The target is the Stage 0 sporulation protein A homolog from Ammonifex, possibly a single domain of it.

Target sequence: MSYVLVIDDEPLVRLVVREALSASGWRVAEAAGGEEAWELISQERPDLVLLDLRCSGGEELLARLRGKVPVVVMTGDEEAAQGLGVEVLLKPFDLDKLRKLVRSKLSGI

Starting nanobody, numbered sequentially along its chain: QVQLVESGGGLVQAGGSLRLSCAASGFTVGPVVSAWYRQAPGKEREWVAAIVPRSGETKYADSVKGRFTISRDNAKNTVYLQMNSLKPEDTAVYYCYVYRNREYWGQGTQVTVSA

Structure prediction before any mutation:
Amino acid sequence: MSYVLVIDDEPLVRLVVREALSASGWRVAEAAGGEEAWELISQERPDLVLLDLRCSGGEELLARLRGKVPVVVMTGDEEAAQGLGVEVLLKPFDLDKLRKLVRSKLSGI
Amino acid sequence: QVQLVESGGGLVQAGGSLRLSCAASGFTVGPVVSAWYRQAPGKEREWVAAIVPRSGETKYADSVKGRFTISRDNAKNTVYLQMNSLKPEDTAVYYCYVYRNREYWGQGTQVTVSA
């Protein structure tokens, strides 16, 4: 079973993402920031990370994960998205788009 | 089309209770995440409570745990926020929120808690 980690400091965003992805049969864990996320990643490496860079330690975590774990960045900032070099999901996002993107990233494994 | 209509706001003394209702139309509330947000004067909108579909699991902001209860009545297609032991800091406009395929917001209902 594929394992997705969602990292966002907004509890409702984490809950919405968890519910949408769990309905597709994927295991989902949550973290509010980079420190909590790193603890979870160290215990069990996820197959995909959904990361909001605005959370505490988010940019630092992206740098640590780049090239090691697939990462999709969630952001409301279109311009910042162009410079990241990783796949981006713009907020607010459509849940069908979220599920399709995740399925695509997990199928590449 | 999706509509969310809040009701039940008003003036109440500290220590009192109010029950907010969010009547939904154009979709069924059972299969979607439903929530309440609030915005106090001069502050950013903050999440208060959520209820997930299927399991009915509820989650709360720390500031309201033990005092507020979110619930859902699928037969009335309505989401509720029972607010007990109200404090002046609970004064805000309360917004109903759902994430159906994307987010939807109600227009808000004012809650004012007097000392």

All structures and outcomes here are computed predictions, not laboratory measurements.

What happens with leucine in place of the binder's Tyr97, a CDR3 residue resting against the target's Leu12?

Result: Predicted binding is improved. Leu97 keeps that contact, although the binder's Trp47 loses its own with Leu12. A side chain without a polar hydroxyl probably suits this hydrophobic spot. The candidate becomes the parent sequence.

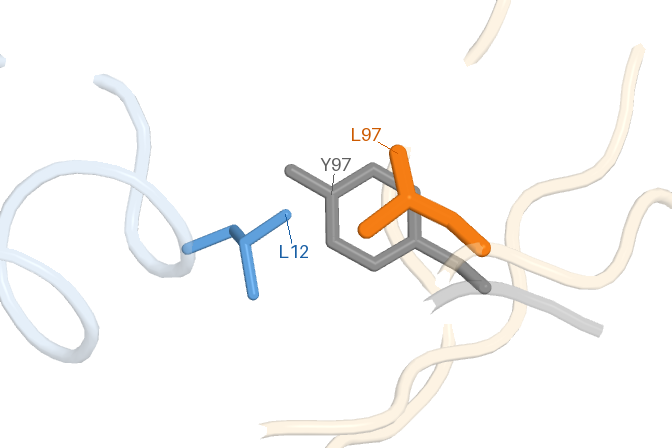
Leucine in place of Tyr97 beside target Leu12, with the old side chain gray, the new one orange and target residues blue. Throughout, dashed lines are the polar contacts of just the one model drawn; only those that persist from model to model count as bonds in the text.

In the binder, Val52 touches target Leu15 and Glu19, while Tyr99 lies against target Val16 and Leu95 and hydrogen-bonds to the Phe93 backbone. How does histidine in place of Val52 fare, together with valines in place of Leu97 and Tyr99?

Result: Predicted affinity is much lower, and no reliable binding arrangement emerges. The shorter valines may leave hydrophobic surface uncovered, but the mutations cannot be judged separately.

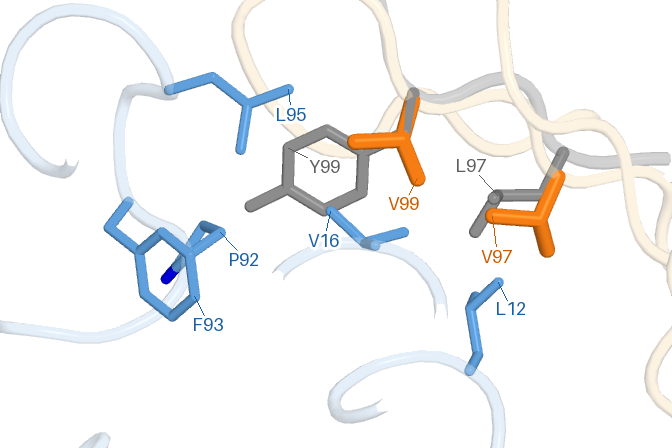
Valines in place of Leu97 and Tyr99, with target Leu12, Val16, Phe93 and Leu95.

The binder's Val33, in CDR1, contacts target Val16 and Glu19, and its Arg102 grazes target Phe93 and Asp94. What follows from leucine in place of Val33, aspartate in place of Tyr99 and tyrosine in place of Arg102?

Result: The candidate is predicted to bind far worse and cannot be placed with confidence. A charged aspartate facing hydrophobic residues is one plausible cause.

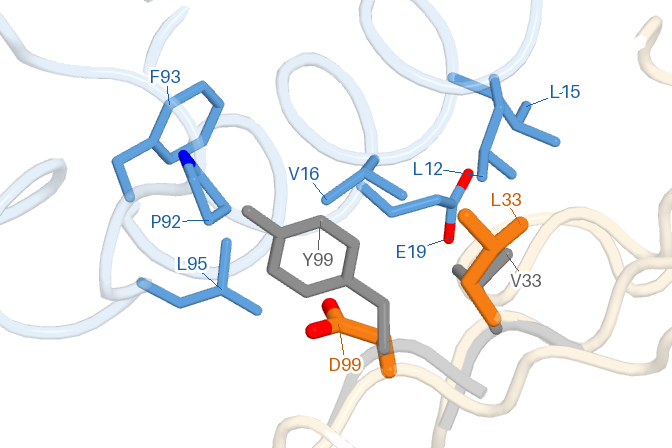
Aspartate in place of Tyr99 and leucine in place of Val33, overlaid on the parent's pose near target Val16, Glu19 and Leu95.

The binder's Gly30 has no stable contact, its Lys59 sits near the like-charged target Arg18, and its Arg100 brushes target Leu95. What about serine in place of Gly30, histidine in place of Lys59 and alanine in place of Arg100?

Result: The modelled interface improves greatly, making this the parent sequence. His59 meets target Leu15, while Ser30 and Ala100 remain peripheral. The binder's Asn101 gains contact with target Asp94 and hydrogen bonds to the backbone of Leu95 and Asp96. Relief of charge repulsion or a better-settled CDR3 could contribute, but this candidate cannot tell them apart.

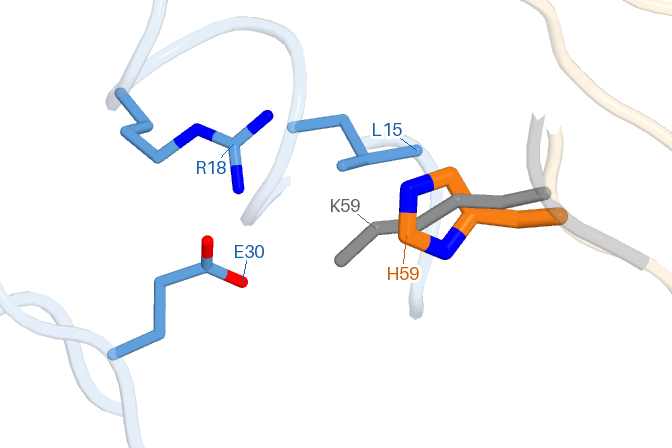
Histidine in place of Lys59, with target Leu15, Arg18 and Glu30.

In CDR2, Ala50 lightly touches target Leu15, and Arg54 skims target Glu19, Ser22 and Ala23. How does the binder respond to glycine in place of Ala50, asparagine in place of Arg54 and asparagine in place of Leu97, the partner of target Leu12?

Result: Predicted binding is reduced. Asn54 hydrogen-bonds to Glu19, but Gly50 makes no lasting contact and Asn97 scarcely reaches Leu12. The lost hydrophobic contact may outweigh the new bond.

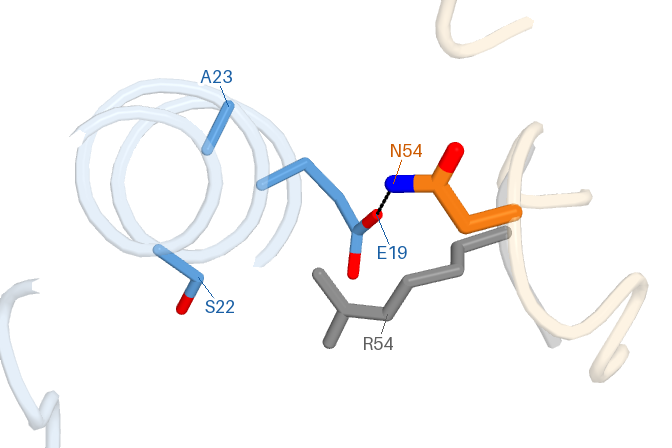
Asparagine in place of Arg54, with target Glu19, Ser22 and Ala23.

The binder's Val33 and Tyr99 both contact target Val16, and Ala100 just reaches target Leu95. What comes of leucine in place of Val33, histidine in place of Tyr99 and leucine in place of Ala100?

Result: The modelled interface deteriorates, even though the binder's Ala35 and Trp47 gain contact with target Leu12. Leu33 trades Glu19 for Leu15, and Leu100 stays marginal. His99 still meets Val16 and Leu95 but lacks the hydrogen bond to the target's Phe93 backbone, which may account for part of the loss.

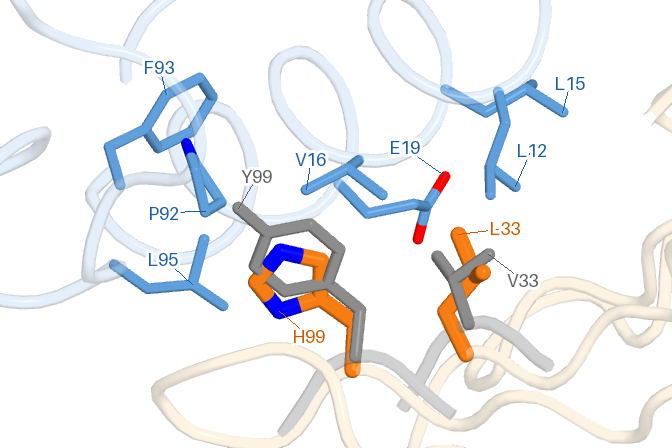
Histidine in place of Tyr99 and leucine in place of Val33, with target Leu15, Val16, Phe93 and Leu95.

Like Tyr99, the binder's Asn101 engages the target's loop region, touching Asp94 and Asp96 and hydrogen-bonding to the backbone of Leu95 and Asp96. What do arginine in place of Tyr99 and tyrosine in place of Asn101 do?

Result: The pair is predicted to impair binding severely. Arg99 reproduces the old tyrosine's contacts, though it brings charge to a hydrophobic patch. Tyr101 keeps the backbone-to-backbone bond with Leu95 and touches Asp96, but loses the other hydrogen bonds. Either mutation could be responsible.

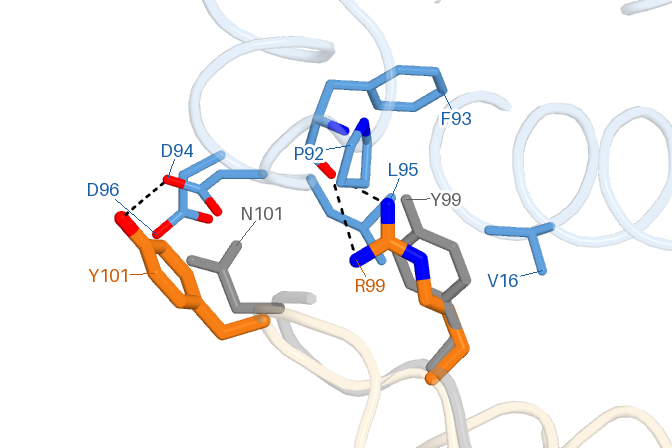
Tyrosine in place of Asn101 and arginine in place of Tyr99, with target Val16 and Pro92 through Asp96.

What if the only mutation is lysine in place of the binder's His59, which rests on target Leu15?

Result: Predicted binding is essentially unchanged, and the parent keeps histidine. Lys59 gives up Leu15 and again sits near Arg18. The earlier large gain therefore probably owes more to Ser30, Ala100 or both.

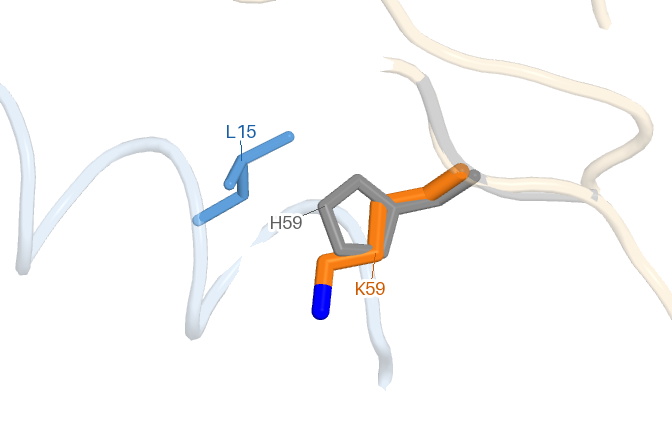
Lysine in place of His59 beside target Leu15.

In the parent, Arg102 now forms a salt bridge with target Asp94, while Val33 and Tyr99 cover target Val16. How do glycine in place of Val33, histidine in place of Tyr99 and leucine in place of Arg102 fare?

Result: Predicted affinity is far lower, with no dependable pose. Glycine removes a hydrophobic side chain and leucine cannot form a salt bridge, so several losses may add up.

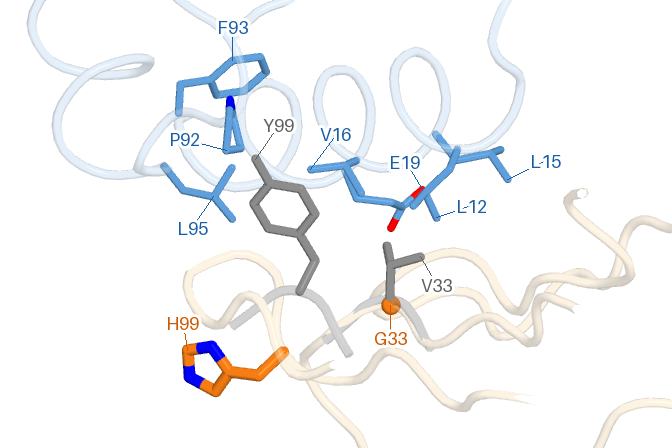
Histidine in place of Tyr99 and glycine in place of Val33, overlaid on the parent's pose near target Val16, Glu19 and Leu95.

The binder's Glu57, in CDR2, forms a salt bridge with target Arg18. What is the effect of isoleucine in place of Glu57?

Result: This single mutation is predicted to impair binding greatly. Ile57 finds no stable partner, and the binder's distant Asn101 rearranges, losing several contacts while gaining a hydrogen bond to target Asp94. Leaving Arg18 without a polar partner is the likely cost.

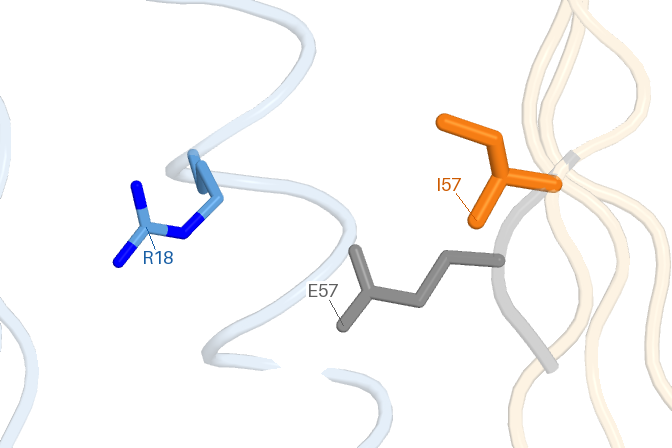
Isoleucine in place of Glu57 beside target Arg18.

The binder's Arg54 skims target Glu19, His59 touches Leu15, and Arg102 pairs with Asp94. What happens with threonine in place of Arg54, tyrosine in place of His59 and histidine in place of Arg102?

Result: The candidate is predicted to bind about as well as the parent, which is retained. Thr54 has no steady contact, and His102 hydrogen-bonds to Asp94. Glu57 loses its salt bridge, but Tyr59 hydrogen-bonds to Arg18 while still touching Leu15, which may compensate.

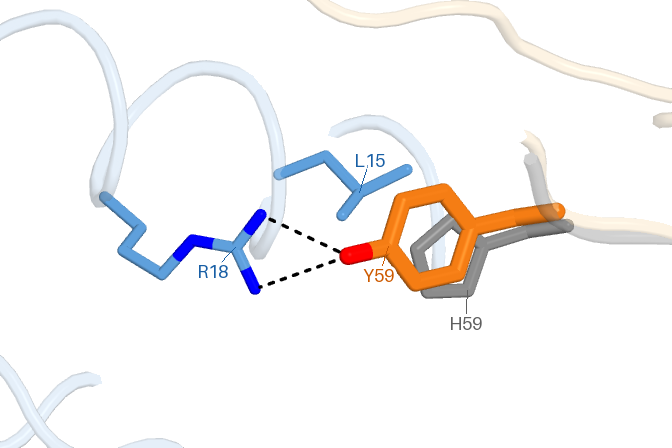
Tyrosine in place of His59, with target Leu15 and Arg18.

Target Leu12 lies against the binder's Leu97 and just within reach of its Ala35. What follows from tryptophan in place of Ala35 and proline in place of Leu97, plus methionine in place of Arg102, the partner of target Asp94?

Result: Predicted binding is sharply reduced, and the pose is uncertain. Tryptophan may crowd Leu12, proline may distort the binder's strand, and methionine cannot pair with a charge.

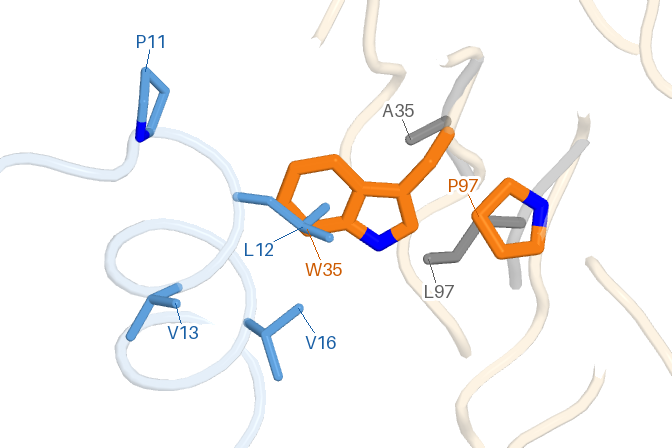
Tryptophan in place of Ala35 and proline in place of Leu97, overlaid on the parent's pose near target Pro11, Leu12, Val13 and Val16.

How does leucine in place of the binder's Asn101, which contacts target Asp94 through Asp96, fare alone?

Result: The modelled interface deteriorates badly. Only the backbone-to-backbone bond with Leu95 survives. Leucine is similar in size to asparagine, so the amide's hydrogen bonding is probably what matters, as the tyrosine variant also suggested.

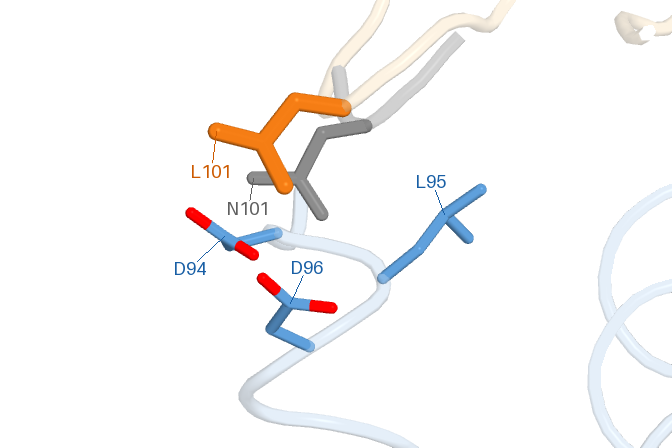
Leucine in place of Asn101, with target Asp94, Leu95 and Asp96.

What about tyrosine in place of the binder's Val33, which sits against target Val16 and Glu19?

Result: Predicted affinity is much lower, and no convincing complex forms. The ring is probably too bulky for a space that held valine and, in one weaker-ranked candidate, leucine.

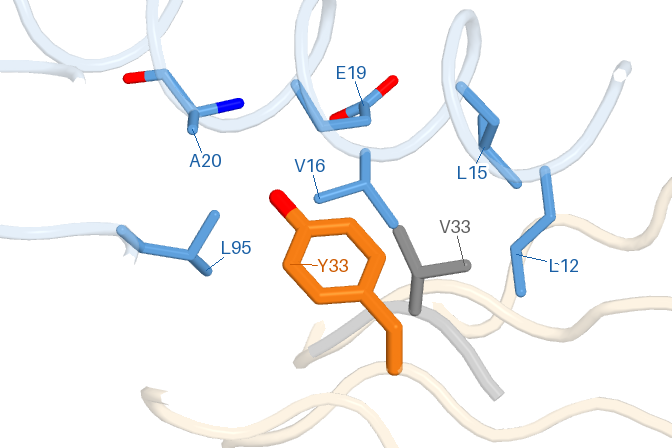
Tyrosine in place of Val33, with target Leu15, Val16, Glu19 and Ala20.

The binder's Arg54 and Ala100 only graze the target, near Glu19 and Leu95 respectively. What do serine in place of Arg54 and valine in place of Ala100 do?

Result: Predicted binding is about the same, so neither is kept. Ser54 hydrogen-bonds to Glu19, and Val100 stays marginal. Bonds at an exposed edge compete with water and may add little.

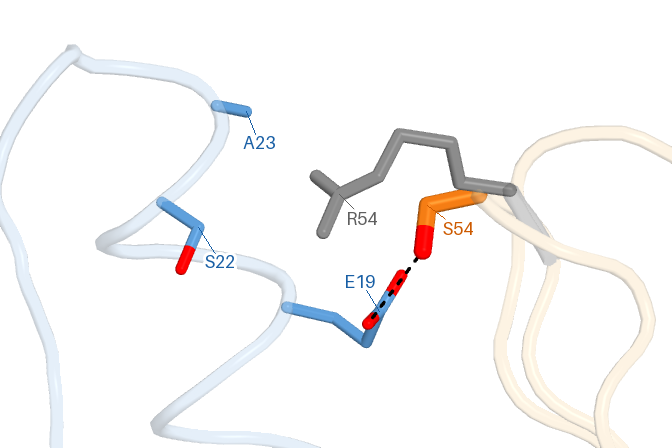
Serine in place of Arg54, with target Glu19, Ser22 and Ala23.

The binder's Pro53 touches target Glu19, and its Leu97 touches target Leu12. What comes of serine in place of Pro53 and tryptophan in place of Leu97?

Result: The candidate is predicted to bind better, and both mutations are kept. Ser53 makes no stable contact, while Trp97 spans Leu12 and Val16. The binder's Trp47 and Ala50 gain contact with Leu12, Val33 shifts from Glu19 to Leu15, and Asn101 no longer rests against Asp94. Broader hydrophobic coverage is a likely reason, though the serine may contribute.

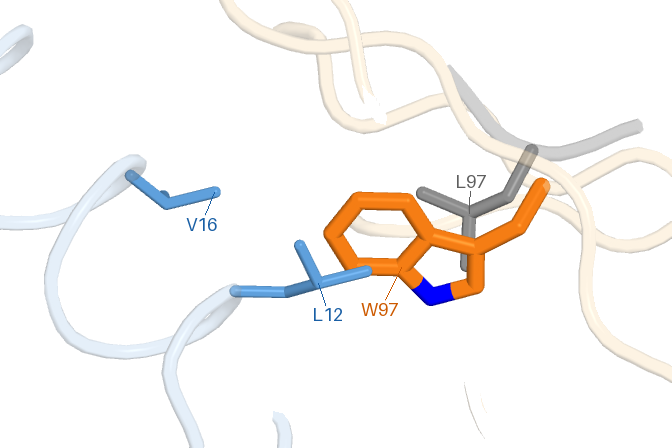
Tryptophan in place of Leu97, with target Leu12 and Val16.

That candidate is the best overall and is predicted to bind far better than the starting nanobody. It carries Ser30, Ser53, His59, Trp97 and Ala100.

Final sequence: QVQLVESGGGLVQAGGSLRLSCAASGFTVSPVVSAWYRQAPGKEREWVAAIVSRSGETHYADSVKGRFTISRDNAKNTVYLQMNSLKPEDTAVYYCWVYANREYWGQGTQVTVSA

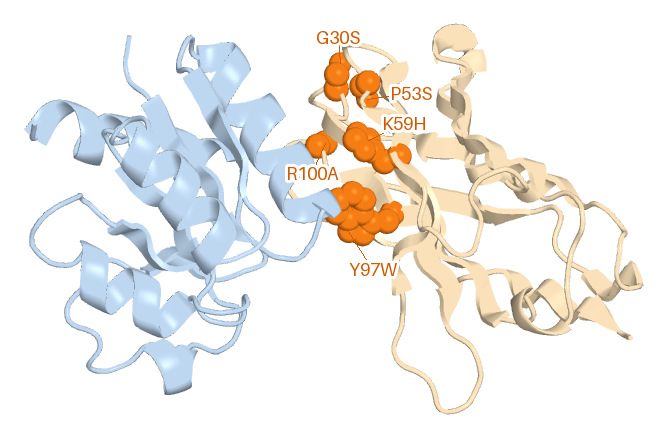
The final complex, with the target pale blue, the binder pale orange and side chains that differ from the start as orange spheres.

The predictions favor a binder that covers the target's helical patch of Leu12, Leu15 and Val16 with hydrophobic side chains: tryptophan or leucine at 97 and a compact valine at 33, supported by Tyr37, Trp47, Ala50 and Val52. Next to that patch, they favor Tyr99, which links target Val16 to Leu95 and the Phe93 backbone, although it was only ever replaced alongside other mutations. They also favor Asn101 for hydrogen bonds to the target's backbone at Leu95 and Asp96, and a polar partner for target Arg18, supplied by Glu57. In the final model, the binder's Arg102 and Arg54 pair with target Asp94 and Glu19, but these positions, like 59 and 100, appear more tolerant.

The clearest things to avoid are a bulky ring at binder position 33 and hydrophobic replacements for Glu57 or Asn101. On less direct evidence, the predictions also disfavor small or polar residues at 97, charge at 99 and bulk at 35.